# Minibinder changes against 5-formyltetrahydrofolate cyclo-ligase

The target is 5-formyltetrahydrofolate cyclo-ligase from Halioglobus.

Target sequence: MSSIASTKTALRQDLRAARRQLPDAARAEATQQLALHITRLPGWQSFQGIALYLATDGEIDTSAISELVLAAGKRLYLPVVAEGGTLEFARWGGTTKGTQLNRYGIREPDTHSPRIATEALDCICLPLVGWSTDGSRLGMGGGYYDRTLANATGPIKTGLGFELQRQETLPRESWDVRLDFVATETNLYSCKEQ

Starting binder: MKEFFTEENKNKLYDLMLEIVEEEAEESGEDDRMLWAAVDYVFDNAEELSGLSDEELEKRVKGMPYVLFFIKKIREKENQ

Here is the predicted structure of the unmutated complex.
């Protein structure tokens, strides 16, 4: 009998393998379509501060979103690893200026970039490996977003992913952050608790 | 060195990295996604990095110990 952790591990491996196999052309199209769909979030036109992330590990590319946010005059923030396995969000201008590579090779704003309180963000976009329309999210195992957002009630929490990462149900722990929306290359889904 | 980063070896490298990332995440407590970002850095910069001596590599990725870690794991596989 497998535990929830063992089931999550196997599912992560399967879903990551599936997205890794997507052709480059499909990925490029998905990049553009994702950006179109995220603008359908309720209140998008009035958003001022949006947290994003730089895609890695075969994740759907977020670069078109970053371009769109900055072109609209909105403020863009990227995660920076903080103490206690949490994330801070720091202002990013869309280029390598004022950024550094962290110990994982991930580009992040440097220590001079202004931080924003999580509760002051209008929207936080989260990476995921799997998602369900009930708001369940399968992330990687480290729990950085879950710890950071455990008590956050202000920002809209939007998962970004491919349609193929959709699951009818996902195993969920009590500490797993639930999503308000999921945006894919196909659609924007409003998530509903049971 | 450069032959190991070919298209035909890419899937084999990802499978190898899966095992190594899972083991290192368990031992170190590091986030799997962060470790995979280091793997991606290696793949995205493979042409440059594969041309470096061990000494040059250590200087080039100073401050990125997981990038160095994964490059060394790949080089170990090449020698088998």
């Amino acid at each position: 009998m497998s535990s929830i952790a063992s089931t999550k591990t196997a599912l992560r491996q399967d879903l990551r393998a599936a997205r890794r196999q997507l052709p480059d052309a499909a990925r490029a199209e998905a990049t553009q379509q994702l950006a179109l769909h995220i603008t359908r979030l309720p209140g998008w036109q009035s958003f001022q501060g949006i947290a994003l992330y730089l895609a890695t590990d075969g994740e759907i590319d977020t670069s078109a979103i970053s371009e769109l946010v900055l072109a609209a005059g909105k403020r863009l923030y990227l995660p920076v690893v903080a103490e206690g396995g949490t994330l801070e969000f720091a202002r990013w201008g869309g280029t390598t200026k004022g950024t550094q590579l962290n110990r994982y090779g991930i580009r992040e704003p440097d220590t001079h970039s202004p931080r924003i309180a999580t509760e002051a963000l209008d929207c936080i976009c989260l990476p995921l490996v799997g998602w369900s329309t009930d708001g369940s999210r399968l992330g990687m195992g480290g729990g950085y977003y879950d710890r950071t957002l455990a008590n956050a009630t202000g920002p809209i929490k939007t998962g970004l992913g491919f349609e193929l990462q959709r699951q009818e149900t996902l195993p969920r722990e009590s500490w797993d952050v639930r999503l308000d929306f999921v945006a894919t290359e196909t659609n924007l889904y409003s998530c509903k608790e049971q | 060195m450069k032959e190991f980063f070919t298209e035909e070896n890419k899937n084999k490298l990802y499978d190898l990295m899966l095992e190594i990332v899972e083991e290192e995440a368990e031992e170190s407590g590091e986030d799997d996604r962060m470790l995979w970002a280091a793997v991606d850095y290696v793949f995205d910069n493979a042409e440059e990095l594969s041309g470096l001596s061990d000494e040059e590599l250590e200087k080039r990725v100073k401050g990125m110990p997981y990038v160095l870690f994964f490059i060394k794991k790949i080089r170990e596989k090449e020698n088998q």

All structures and effects on binding are computed by a model rather than measured.

## Helix 1 and the entry to helix 2

The first mutant makes the changes Asn11→Thr/Tyr14→Phe/Asp31→Leu in the binder, and predicted affinity falls. Originally, Asn11 has no stable target contact, Tyr14 rests against target Arg20, and loop residue Asp31 hydrogen-bonds to the target's Gly142 backbone and touches Tyr144. Leucine's side chain cannot form that bond, a possible cause, but the mutant has no reliable pose and the changes cannot be separated. The starting design remains the baseline.

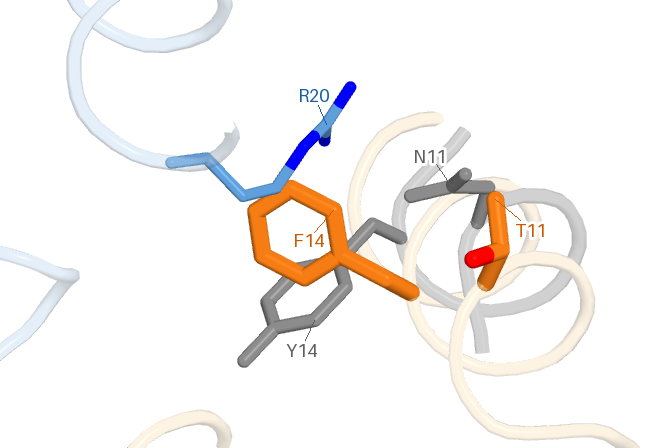
Tyr14→Phe and Asn11→Thr are overlaid on the earlier pose, with old side chains gray, new ones orange and target Arg20 blue. Dashes in these pictures mark polar contacts in a single prediction; the discussion ignores those that don't recur across predictions.

With Arg33→Glu, in helix 2, predicted affinity falls sharply. The arginine forms a salt bridge with target Glu59, hydrogen-bonds to the Leu54 backbone and lies against Thr56, Pro127 and Met140. The mutant cannot be placed confidently, but an acid facing Glu59 would probably be repelled. Arg33 stays.

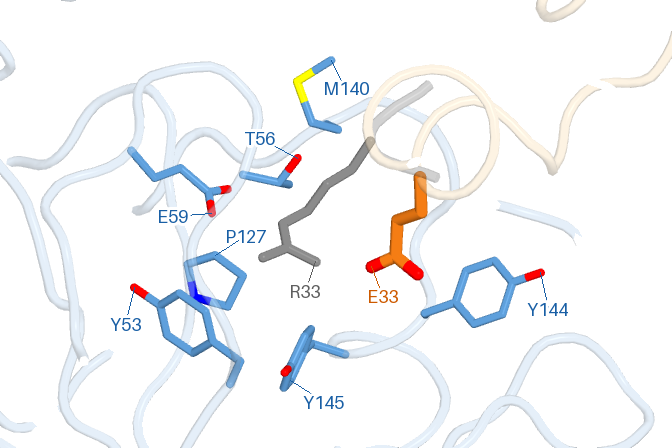
Arg33→Glu is overlaid on the earlier pose among target residues including Thr56, Glu59, Pro127 and Met140.

Next door, Asp32→Glu raises predicted affinity and becomes the baseline. Aspartate sits against target Met140, which glutamate only grazes. Binder Glu30 and Met34 also lose packing with target Tyr104 and Val81, respectively. The charge is the same and the side chain longer; the contacts do not explain the gain.

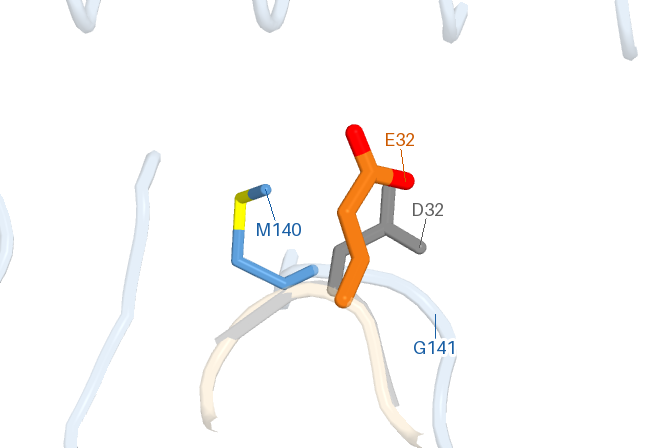
Asp32→Glu is shown with target Met140 and Gly141.

Arg33→Lys brings a steep fall in predicted affinity and is dropped. No dependable pose emerges, although the positive charge remains. Arginine's broad, flat guanidinium group may be needed to engage target Glu59 and the Leu54 backbone together, which is harder for lysine's single amino group.

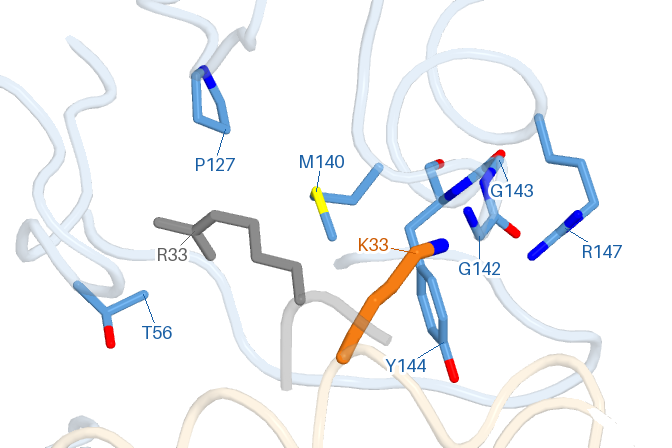
Arg33→Lys is overlaid on the earlier pose with target residues including Thr56, Pro127, Met140 and Tyr144.

For Glu32→Phe, predicted affinity falls. Where glutamate brushes target Met140, the ring packs against both Met140 and Arg16. Binder Arg33 and Met34 gain some packing, but Trp36 loses its contact with target Arg16, and Ala37 its packing against target Thr56. The bulky ring may unsettle its neighbours along the helix, so the baseline keeps Glu32.

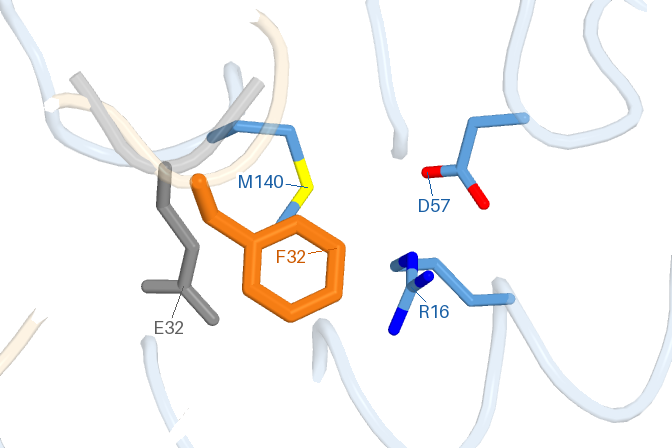
Glu32→Phe appears with target Arg16, Asp57 and Met140.

## The loops near target Arg103

Gly63→Leu lowers predicted affinity and is set aside. Either residue in this binder loop only skims target Asn102 and Arg103, so the contacts offer no explanation. Glycine may allow a backbone turn that leucine adopts less easily.

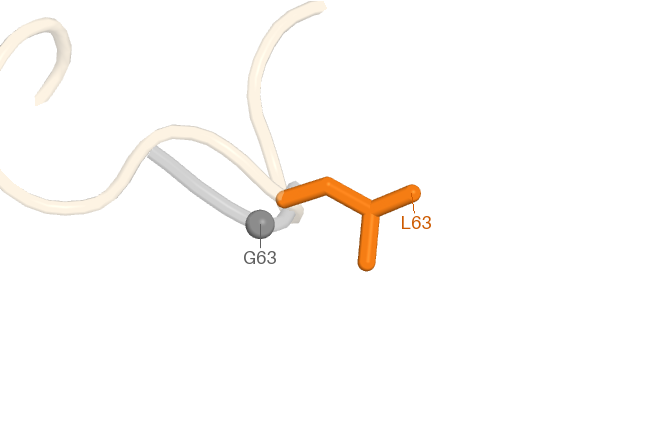
Gly63→Leu is shown with no target residue close enough to draw.

After Glu30→Arg, predicted affinity falls a long way. In the loop before helix 2, Glu30 forms a salt bridge with target Arg103 and a hydrogen bond with Tyr104. Arginine loses both and puts a positive charge beside Arg103, probably turning attraction into repulsion. Glu30 is retained.

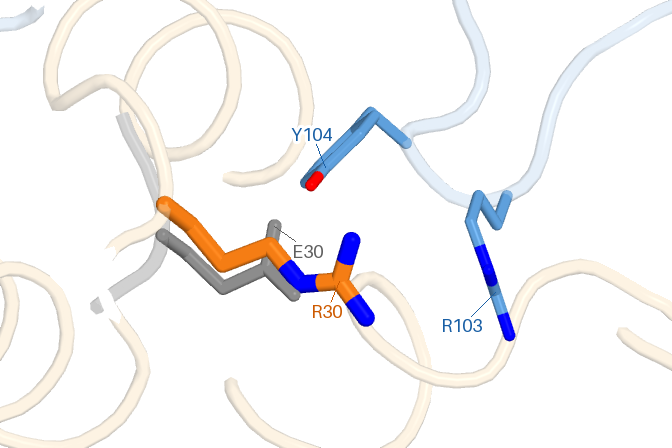
Glu30→Arg is drawn with target Arg103 and Tyr104.

## The helical faces and adjoining loops

With Leu18→Asp, in helix 1, predicted affinity rises. Leucine hardly reaches target Arg16, whereas aspartate forms salt bridges with Arg16 and Arg20, a turn apart on a target helix. Binder Met34 also gains packing against target Val81, Ile106 and Tyr144. An acid seems to suit this basic patch, and Asp18 joins the baseline.

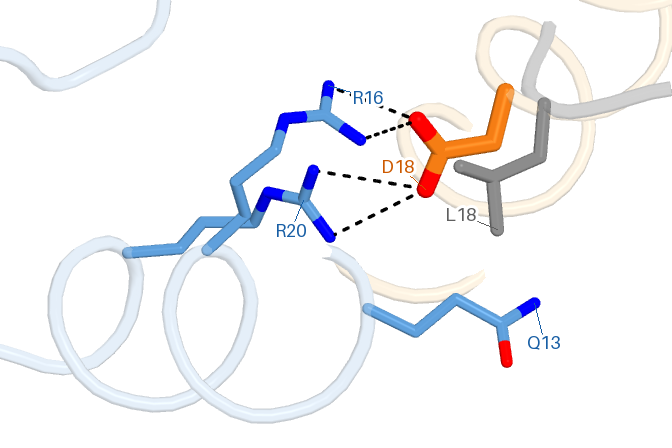
Leu18→Asp is shown with target Gln13, Arg16 and Arg20.

The mutant Glu30→Gln/Ala38→Val/Met64→Phe shows a large fall in predicted affinity and is discarded. Gln30 hydrogen-bonds to target Arg103 and Tyr104 but cannot form the salt bridge. In helix 2, Val38 touches target Tyr104 and Ile106 but lacks alanine's backbone hydrogen bond to Tyr104. Loop residue Phe64 meets target Leu101 and Gly105 as methionine does, while binder Met34 loses its recently gained packing. The lost polar interactions are plausible causes, though no single change can be blamed.

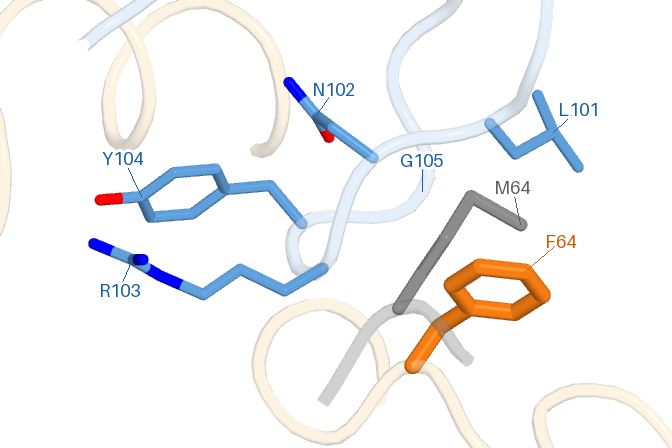
Met64→Phe appears with the target stretch from Leu101 to Gly105.

Trp36→Phe leaves predicted affinity about level, and Trp36 stays. Both rings reach from helix 2 to target Arg16 and Asp57, and phenylalanine adds Met140. Binder Ala37 trades a backbone hydrogen bond to target Thr56 for packing, and binder Tyr66 loses its backbone bond to target Arg103. Gains and losses may cancel.

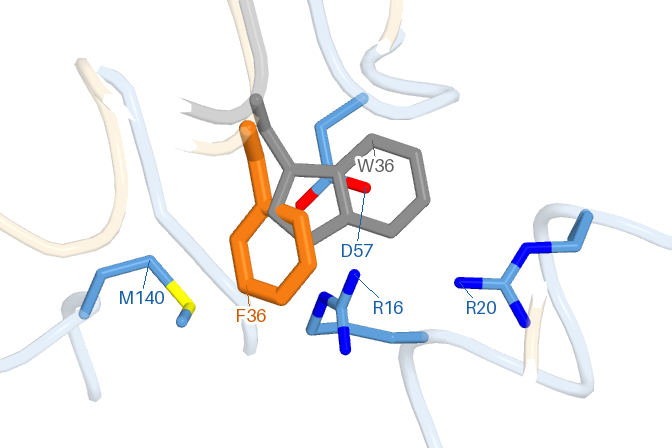
Trp36→Phe is drawn with target Arg16, Arg20, Asp57 and Met140.

Back in helix 1, Tyr14→Leu makes predicted affinity fall. Both side chains lean on target Arg20, but in the mutant, binder Met34 loses contact with target Ile106 and Tyr144. Tyrosine's flat, polar ring may be the better partner for arginine, or the effect may be indirect. The baseline is unchanged.

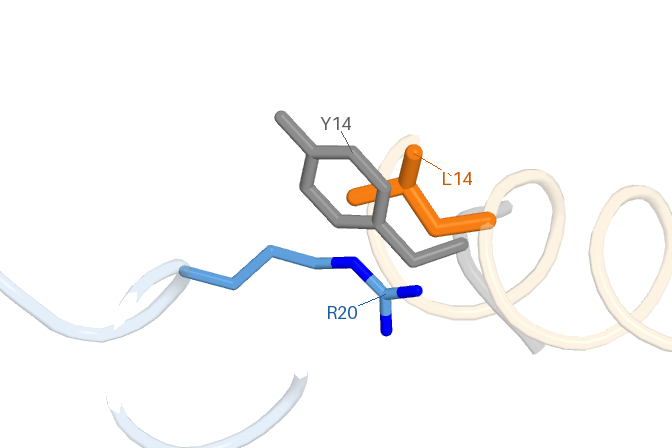
Tyr14→Leu is shown beside target Arg20.

## The start of helix 4 and the interface rim

Pro65→Ser gives a rise in predicted affinity and is carried forward. At the start of helix 4, proline rests against target Arg103, while serine makes a backbone-to-backbone hydrogen bond with it. Proline lacks a backbone NH, so supplying one may explain the gain. Elsewhere, binder Ala37 regains packing with target Thr56, although Asp18 loses its bridge to target Arg20 and Met34 loses contact with target Val81 and Tyr144.

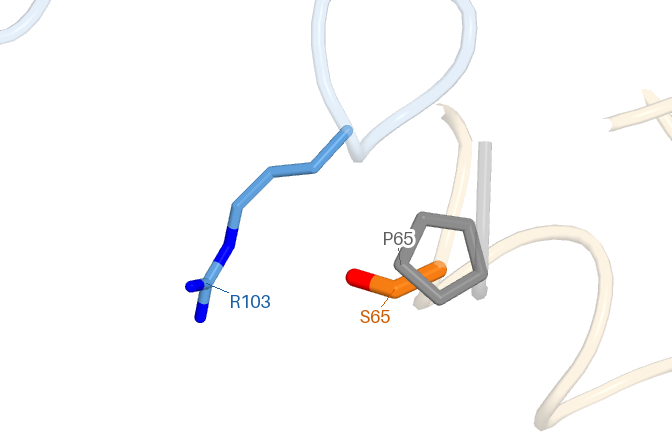
Pro65→Ser appears beside target Arg103.

With Asn9→Gln/Ser28→Thr/Asp44→Asn, predicted affinity rises, and all three changes enter the baseline. Positions 9 and 28 in helix 1 and 44 in helix 2 make no lasting target contact before or after. Binder Lys2 gains a salt bridge to target Asp24, and binder Arg33 stops packing against target Thr56. The benefit looks indirect and cannot be assigned to any one change.

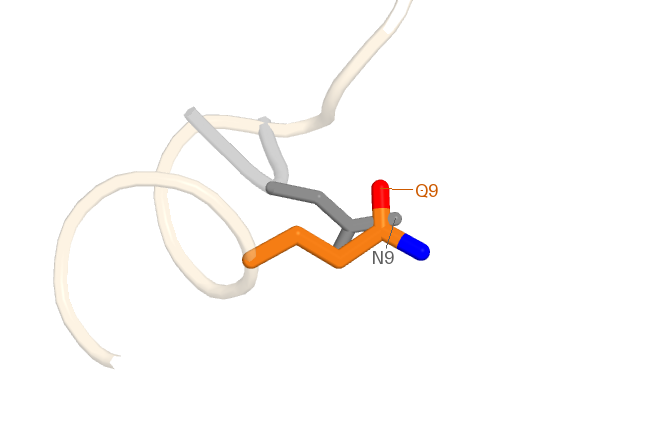
Asn9→Gln is shown with no target residue within drawing range.

Lys2→Asn, near the binder's amino terminus, leaves predicted affinity essentially unchanged. The salt bridge to target Asp24 disappears, and asparagine finds no steady partner. That bridge therefore seems to contribute little and is unlikely to explain the preceding gain. The baseline keeps Lys2.

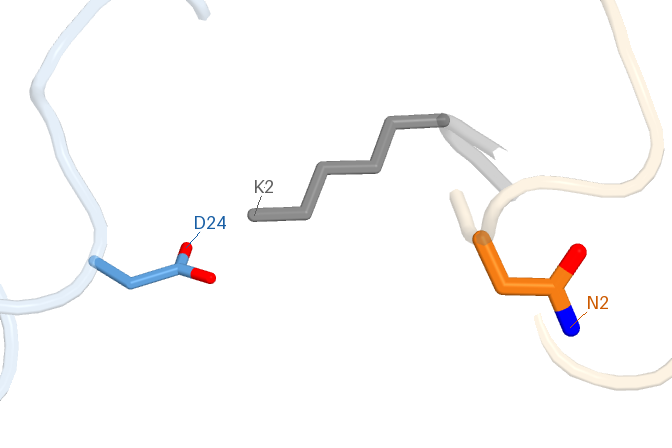
Lys2→Asn is drawn with target Asp24.

For Met64→Leu, predicted affinity holds roughly steady. In the loop before helix 4, both residues lie against target Leu101 and Gly105, suggesting that a similarly sized hydrophobic side chain can do the same job. Met64 remains.

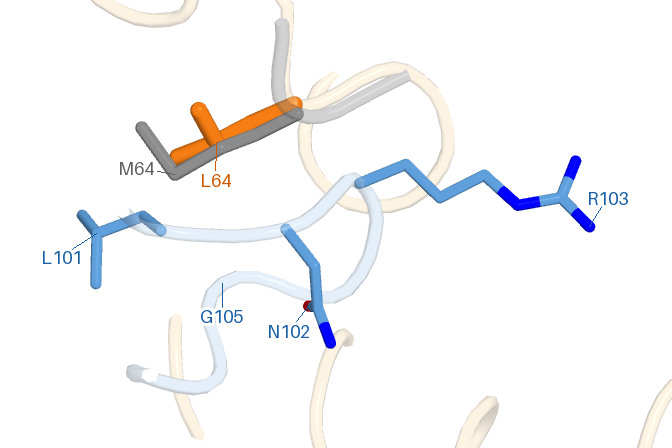
Met64→Leu is shown with target Leu101, Asn102, Arg103 and Gly105.

## The whole interface

The best design carries Asn9→Gln/Leu18→Asp/Ser28→Thr/Asp32→Glu/Asp44→Asn/Pro65→Ser. Its predicted affinity is far above the starting design's, and its interface is modelled with confidence.

Final binder: MKEFFTEEQKNKLYDLMDEIVEEEAEETGEDERMLWAAVDYVFNNAEELSGLSDEELEKRVKGMSYVLFFIKKIREKENQ

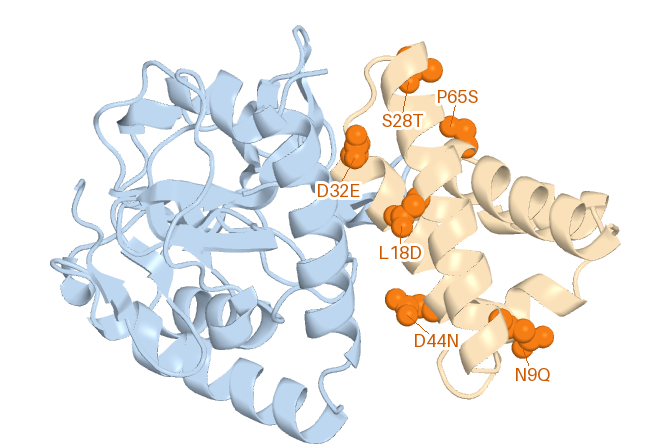
The final complex shows the target in pale blue and the binder in pale orange, with side chains that differ from the start as orange spheres.

The predictions favor charges matched to each patch of this target: arginine at binder position 33 for target Glu59 and the Leu54 backbone, glutamate at 30 for target Arg103, and aspartate at 18 for target Arg16. They also prefer tyrosine to leucine at 14, glutamate to aspartate at 32, and serine to proline at 65.

In the final model, binder Ala38, Ser65 and Tyr66 hold the target's Arg103–Tyr104 backbone through hydrogen bonds. Some packing positions look more tolerant: 36 accepts tryptophan or phenylalanine, and 64 methionine or leucine.

The predictions argue against reversing the charge at 30 or 33, substituting lysine at 33, and placing bulky hydrophobic residues at 32 or 63. They favor preserving the polar interactions at 30 and 33 over simply adding packing.